# Reshaping a helical minibinder against an Enterobacterales toxin

The surface this binder covered was mostly helical. One helix of the target, a toxin from Enterobacterales, presented a strip of methionine, isoleucine and leucine side chains, bordered by polar and charged groups. Nearby, a short stretch offered hydroxyls and exposed backbone for hydrogen bonding, and a later segment of the chain completed the patch. The 94-residue minibinder lay against this surface with its first and third helices.

The target sequence, which may be one domain of the toxin: MNKMTIIRFQLLVHQLLQVHYGITLSDTGLSDDAEVSRMIELGISPVSVVNRLVDKYHLDKLNASCYLPASPYVSDSDALLAQAQLSGAINPDVMPDNP

The starting binder: SVAAGMRDASNLFRRLVPAQREELDALAERLRASPRDNDEKLRRIEEAREIVDRRSRRARELVARGDREALEEFGDLALSLANDIMGIIAELSQ

Backbone model:
């Protein structure tokens, strides 16, 4: 499995979890590359992974920016928006690895 | 928490950048080995490396801020970088 494919999957899941639920990838156990690789090989999407976590942990959406009744789940549209978002960053540097 | 979220995003970013450099290096090597004239594509790869370097510097700034807005901006930065470089590699691999 290509490393970039695994990391991109993890980043999308992270973004969906952070934006919609305020939780971290570490809270879920999806920091494990082997587990993520198996999910990708099985055809499980980032949206599906997040929605399984919603059911497993009974997650409630953050409601700070929207006052509408909403499904507890994320949608394909949420994933597309997350993928299309730009940070506006100009010149980020590489952060050191932890030994 | 914001600190825990930033830590996870930072760990993913620290893995992303070397993976991207590895892929760009591999593509550049394939293009140099080709009998075709790939000078423009090789120039595009150098531009992609500059994007990676610039976004890496911004990521450091966001970690130093450490607030919720920085966490959200960092997540957006990392995901956009992953998508942008993946797109450039796919385009130049044709």
């Amino acid at each position: 499995m290509n490393k970039m494919t695994i990391i991109r999957f993890q980043l999308l899941v992270h973004q969906l979890l952070q934006v919609h639920y305020g939780i971290t990838l570490s809270d879920t156990g999806l920091s494990d590359d082997a587990e993520v690789s198996r999910m990708i090989e099985l055809g499980i999407s980032p949206v599906s992974v997040v929605n399984r976590l919603v059911d497993k942990y009974h997650l409630d959406k953050l409601n700070a920016s929207c006052y509408l009744p909403a499904s507890p789940y994320v949608s394909d549209s949420d994933a597309l928006l997350a993928q299309a978002q730009l940070s506006g960053a100009i010149n980020p540097d590489v952060m050191p690895d932890n030994p | 928490s914001v600190a825990a979220g930033m830590r996870d995003a930072s760990n993913l970013f620290r893995r992303l950048v070397p993976a991207q450099r590895e892929e760009l290096d591999a593509l550049a090597e394939r293009l140099r080995a080709s009998p075709r004239d790939n000078d423009e594509k090789l120039r595009r790869i150098e531009e992609a490396r500059e994007i990676v370097d610039r976004r890496s510097r911004r990521a450091r700034e966001l970690v130093a801020r450490g607030d919720r807005e920085a966490l959200e901006e960092f997540g957006d930065l990392a995901l956009s970088l992953a998508n942008d470089i993946m797109g450039i590699i796919a385009e130049l691999s044709q």

All structures and effects on binding described here came from computation, not from experiment. A script chose the swaps, and each mutant was built on and compared with the working design, the best one up to that point. Swaps always refer to binder positions.

## 1. S1Q + S56N + A59F

Binder S1, at the start of the chain, only grazed target T24, while S56 and A59 in helix 2 had no steady partner on the toxin. The mutant ranked far lower and was discarded. It could not be placed on the target with confidence. The sparse original contacts did not explain so large an effect, and no single swap could be blamed.

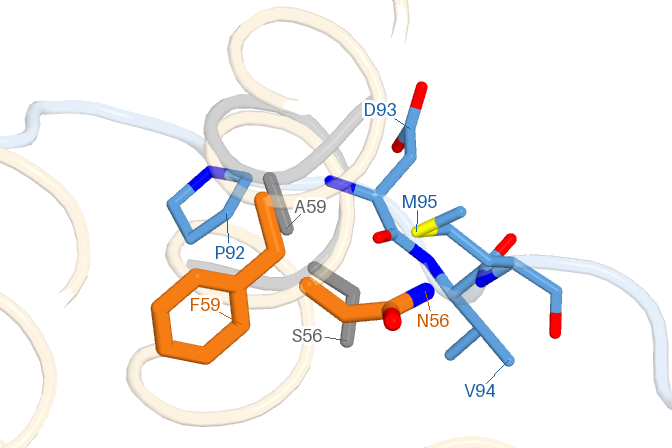
S56N and A59F overlaid on the earlier pose near target P92, D93, V94 and M95, with old side chains in gray, new ones in orange and target residues in blue. Only one of the repeated predictions is pictured each time, with dashes for its possible hydrogen bonds; the description keeps to bonds found in a majority of the models.

## 2. L16G

In binder helix 1, L16 rested against target I7, part of the hydrophobic strip. With glycine there, predicted binding was much weaker, so the leucine stayed. No reliable bound arrangement emerged. Glycine has no side chain to cover the isoleucine and also tends to loosen helices, and either effect may have contributed.

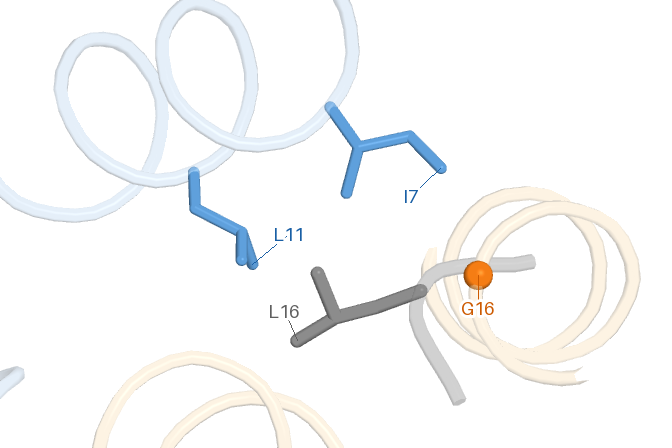
L16G beside target I7 and L11.

## 3. L79T

From helix 3, binder L79 reached target L12 and Q83. Threonine was predicted to destabilize the complex severely and was rejected. The mutant had no convincing docked position. Being shorter, partly polar and branched close to the backbone, threonine probably could not fill the space that leucine had occupied.

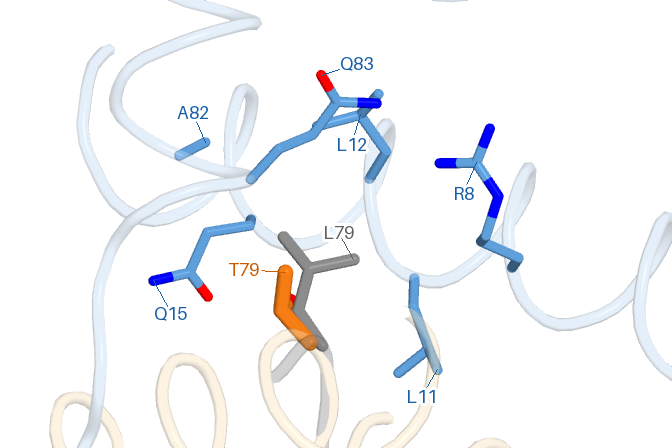
L79T superimposed on the earlier pose, among target R8, L11, L12, Q15, A82 and Q83.

## 4. R57K

Binder R57 sat in helix 2 without a lasting target contact. The ranking hardly moved, and arginine was retained. Lysine found no partner either, consistent with an exchange of one positive side chain for another away from the interface.

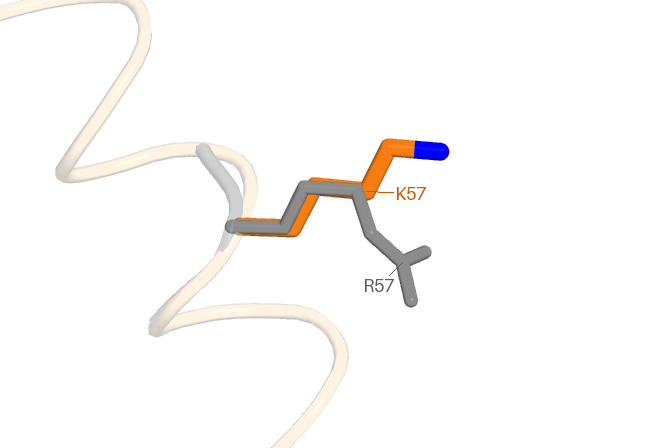
R57K, with the old binder laid onto the new pose and no target residue near enough to draw.

## 5. D76A

In helix 3, binder D76 formed a hydrogen bond with target Q15 and leaned on target L86 and S87. The modelled interaction got stronger with alanine, and D76A entered the working design.

Of those contacts, A76 kept only the one with target L86. A carboxylate pays a price for shedding water at an interface, and the hydrogen bond may not have repaid it. Alanine also suits a helix better than aspartate does.

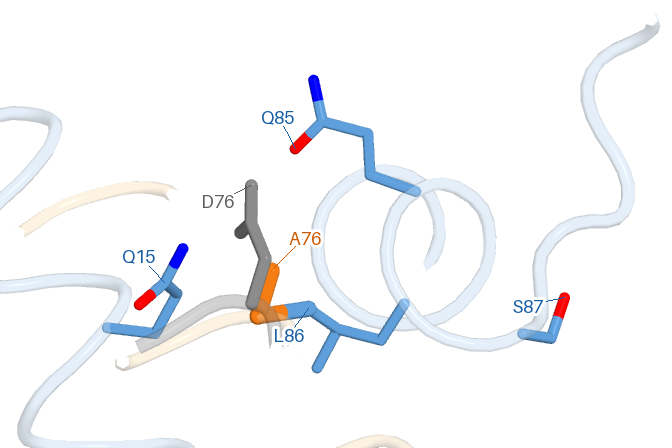
D76A with target Q15, Q85, L86 and S87.

## 6. D8E + L16V + L71V

Binder D8, in helix 1, made hydrogen bonds to target T24 and S26 and to the target backbone at L25 and S26. Binder L16 touched target I7, and L71 in helix 3 touched target Q18. Together, the swaps were expected to reduce affinity sharply, and none was kept.

The bound position was too uncertain to reveal new contacts. Given the L16G result, shortening that leucine was a plausible cause, although the three effects could not be separated.

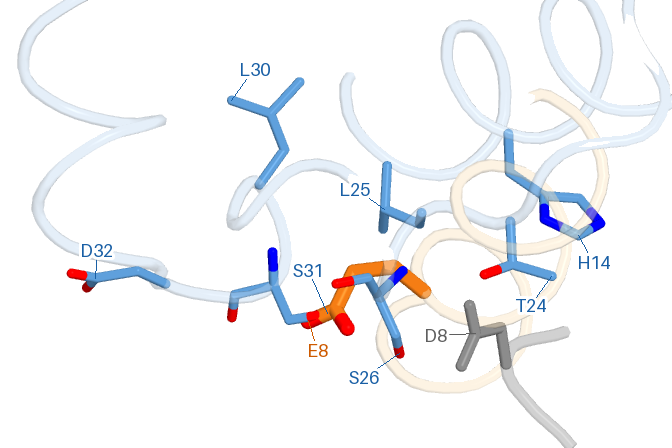
D8E mapped onto the earlier pose, near target H14, T24, L25 and S26.

## 7. Q20A

Binder Q20, in helix 1, lay against target M4. The alanine mutant ranked higher and became the working design. A20 still touched the methionine, and binder I85 in helix 3 now met it too. Removing a polar amide probably gave this greasy target side chain more suitable surroundings.

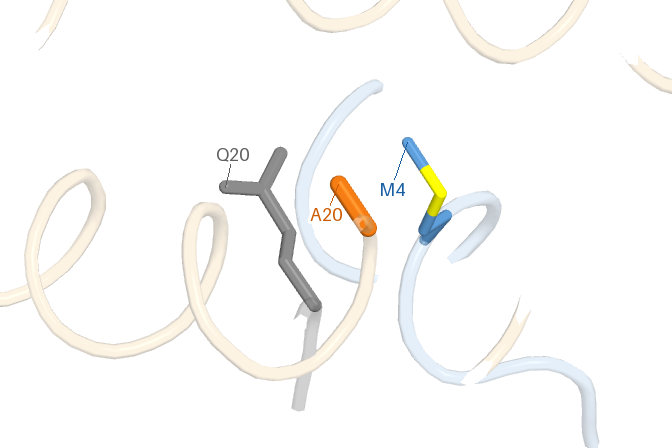
Q20A next to target M4.

## 8. A4L + L71I

Near the start of helix 1, binder A4 brushed target T24, while binder L71 sat against target Q18. Predicted binding became far weaker, and the pair was dropped.

L4 still only skimmed target T24, and I71 had no steady contact. These small differences did not readily account for the size of the decline. Added bulk at position 4 or a beta-branched residue within helix 3 might have been responsible.

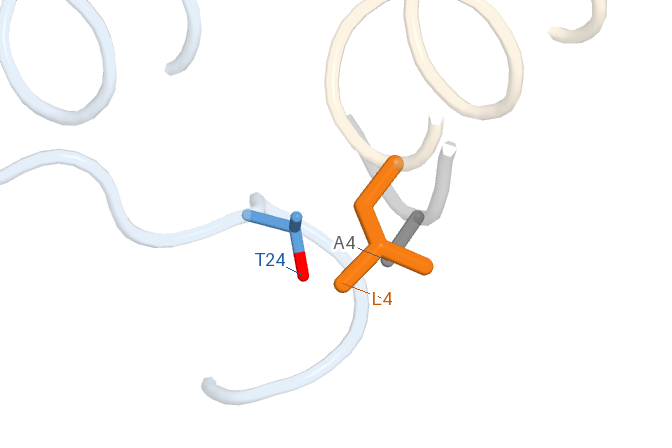
A4L near target T24.

## 9. E47V

Binder E47 belonged to helix 2 and had no consistent contact with the toxin. Valine left expected affinity about where it was and was not adopted. It made no steady contact either, suggesting that the charge here mattered little to the interface.

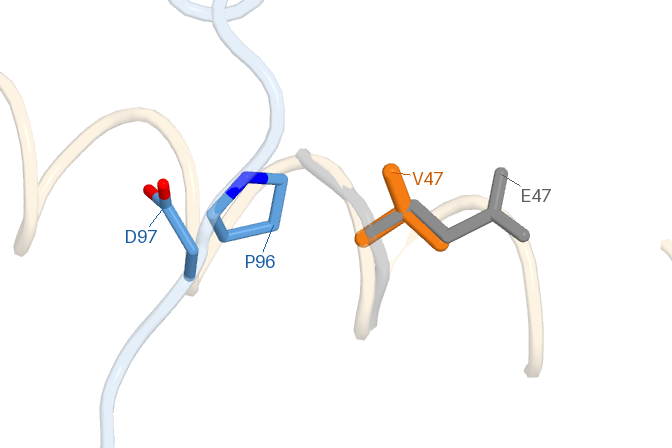
E47V with target P96 and D97.

## 10. E23K

In helix 1, binder E23 hydrogen-bonded to target N2 and lay alongside target M4. Reversing the charge made little difference to the ranking, and the working design kept glutamate.

K23 only grazed those two residues, and the neighboring salt bridge from binder E22 to target K3 disappeared. These polar links apparently added little overall, perhaps because water competed well for them.

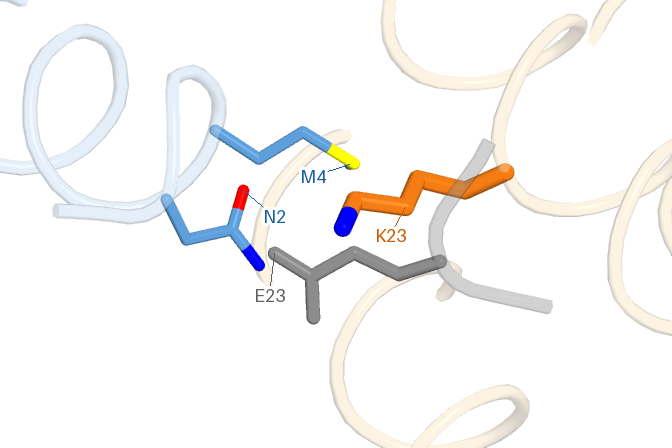
E23K beside target N2 and M4.

## 11. I85F

Binder I85 had come into contact with target M4 when Q20A was introduced. The modelled interaction got weaker with phenylalanine, so isoleucine remained. Despite its size, F85 scarcely touched the methionine. The flat, rigid ring probably fitted this spot less well than the aliphatic side chain had.

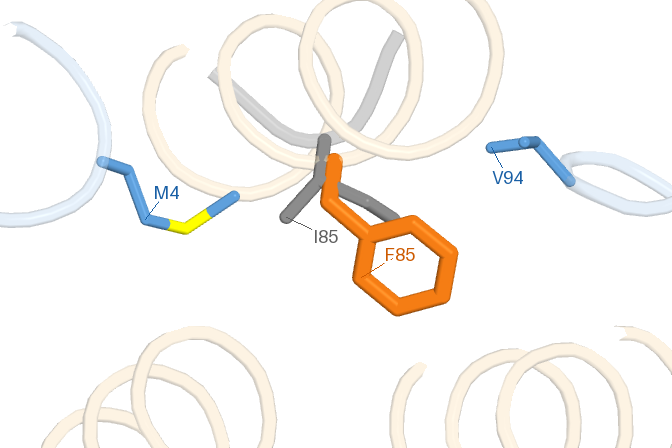
I85F with target M4 and V94.

## 12. N83E

Binder N83, in helix 3, made a hydrogen bond to target R8. The predicted stability of the complex was essentially unchanged, and the swap was set aside.

Although glutamate can pair with arginine, no salt bridge appeared. Binder E83 instead settled against target Q83, while binder E72 picked up a contact with target V19. The gains and the loss may have cancelled.

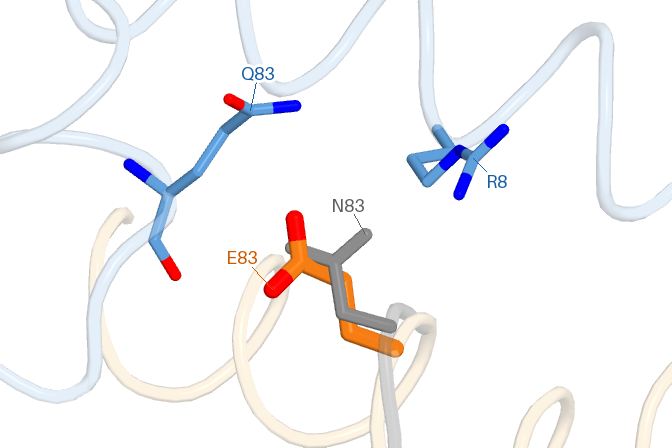
Binder swap N83E near target R8 and Q83.

## 13. D8Y

Binder D8 held the cluster of hydrogen bonds to target T24, L25 and S26. The tyrosine mutant ranked about level with the working design and did not replace it.

The binder shifted, Y8 lay against target H14, T24 and S26, and binder L12 lost touch with target L25. Packing by the ring seemingly made up for the missing hydrogen bonds.

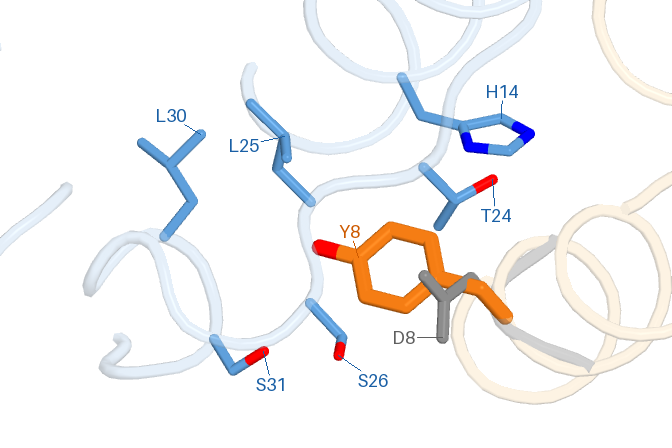
D8Y among target H14, T24, L25, S26, L30 and S31.

## 14. I51L + L71D + E72V

Binder I51, in helix 2, had at most a glancing contact with target D93. In helix 3, L71 rested on target Q18, and E72 lightly touched target Q15 and Q18. Predicted binding stayed much the same, and the swaps were not carried forward.

Neither L51 nor D71 had a steady partner, and V72 just reached target Q15. The leucine's contact with target Q18 therefore looked dispensable, at least in this combination.

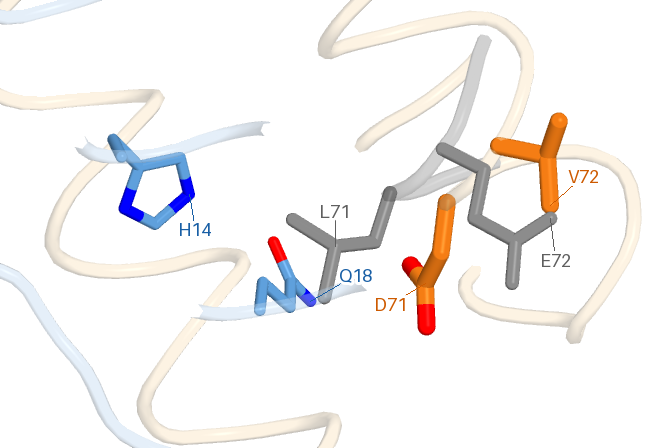
L71D and E72V with target H14 and Q18.

## 15. A20M

Binder A20, introduced in mutant 7, touched target M4. Methionine brought no clear change in expected affinity, so alanine stayed.

M20 kept that contact while the packing around it rearranged. Binder L12, L79 and I89 gained contacts with target I7, A82 and M4, respectively, whereas binder A76 lost target L86 and binder I85 lost target M4. Since a long nonpolar residue did as well as a short one, the earlier benefit of Q20A probably owed more to polarity than to size.

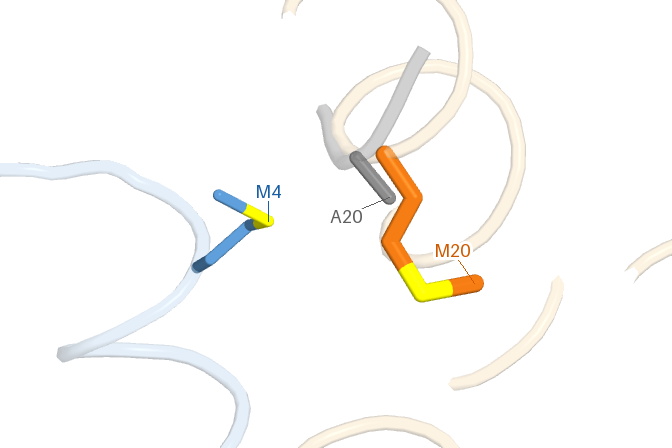
A20M alongside target M4.

## 16. E47S

This swap returned to binder E47 in helix 2, which had no regular partner on the target. The modelled interaction held steady, and glutamate remained. Serine likewise made no lasting contact, and binder A76 lost its touch on target L86 at no evident cost. Charged, hydrophobic and small polar residues had now fared alike at position 47.

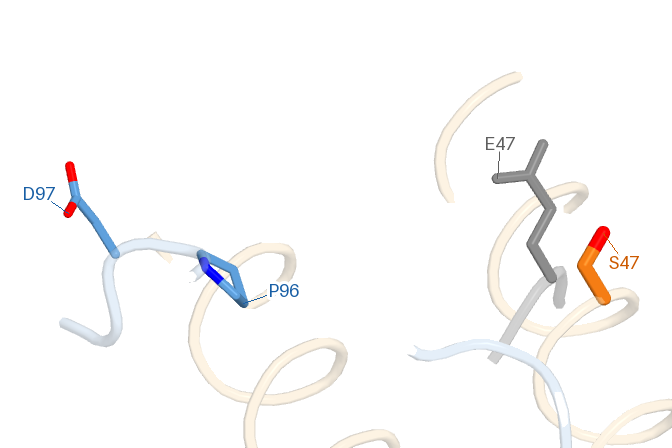
E47S near target P96 and D97.

## 17. R44Q + E72R

Binder R44, in helix 2, lacked a steady target contact, and E72 in helix 3 only skimmed target Q15 and Q18. The pair was predicted to stabilize the complex, and both swaps joined the working design.

Q44 stayed unengaged, but R72 made a backbone hydrogen bond with target Q15 and lay against target V19. Arginine's long hydrocarbon stem can cover a valine, which made E72R the likelier contributor, though it was never tested alone.

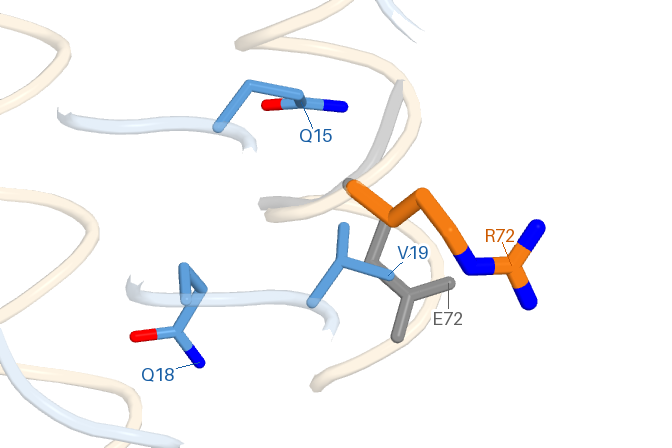
E72R with target Q15, Q18 and V19.

## 18. D8E + I51M + V52I

Binder D8 still hydrogen-bonded to target T24, L25 and S26, whereas I51 and V52 in helix 2 had no persistent target contacts. This combination was expected to enhance affinity, and all three swaps were kept.

E8 preserved the bonds to the target backbone at L25 and S26, traded those to the target's T24 and S26 side chains for one to its H14, and nestled against target H14, T24 and L25. M51 and I52 remained off the interface. Glutamate's extra reach offered a plausible explanation, but the helix 2 swaps might have helped within the binder. D8E had also been part of mutant 6, a reminder that a group's result need not apply to each member.

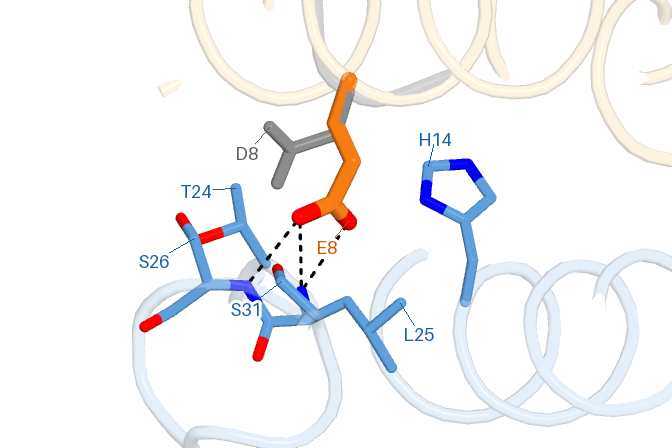
D8E beside target H14, T24, L25, S26 and S31.

## The resulting design

Mutant 18 was the best design overall, carrying D8E + Q20A + R44Q + I51M + V52I + E72R + D76A. It ranked far higher than the starting binder, and its interface was predicted with confidence.

Its sequence: SVAAGMREASNLFRRLVPAAREELDALAERLRASPRDNDEKLRQIEEAREMIDRRSRRARELVARGDREALREFGALALSLANDIMGIIAELSQ

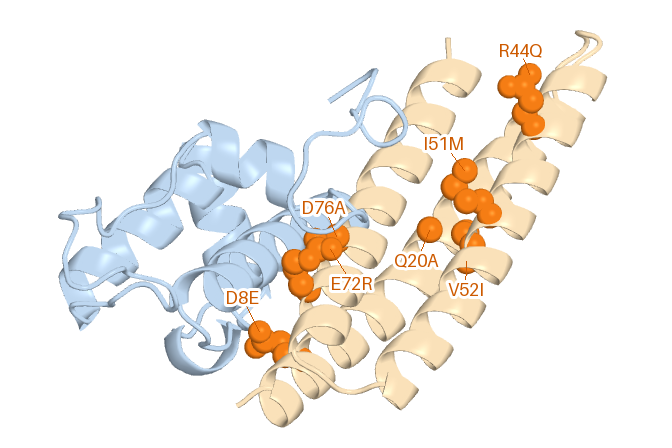
The whole final complex, with the target in pale blue, the binder in pale orange and the side chains that differ from the start as orange spheres.

## What this target wants from a binder

The predictions favored well-fitted aliphatic side chains along the toxin's hydrophobic strip. In the final model, binder L16 covered target I7, L79 met target L11, L12, A82 and Q83, and I85 touched target M4. Binder L12, A78, A82 and M86 extended this packing, and R15 formed a salt bridge with target D33, although none of those five was varied.

Around that core, the predictions preferred a nonpolar residue at binder position 20 and alanine over aspartate at 76. They also favored designs with glutamate at 8, reaching target H14 and the backbone of target L25 and S26, and arginine at 72, beside target Q15, though both arrived with other swaps. The polar contacts of binder positions 23 and 83 appeared negotiable, and single swaps at 47 and 57 made little difference.

The changes to avoid, according to the predictions, were stripping the side chain from binder position 16, putting a short polar residue at 79 and placing an aromatic ring at 85. Combinations containing valine or isoleucine at 71 also fared poorly, with the cause unresolved. Overall, predicted binding depended more on the fit of the nonpolar packing than on preserving every hydrogen bond.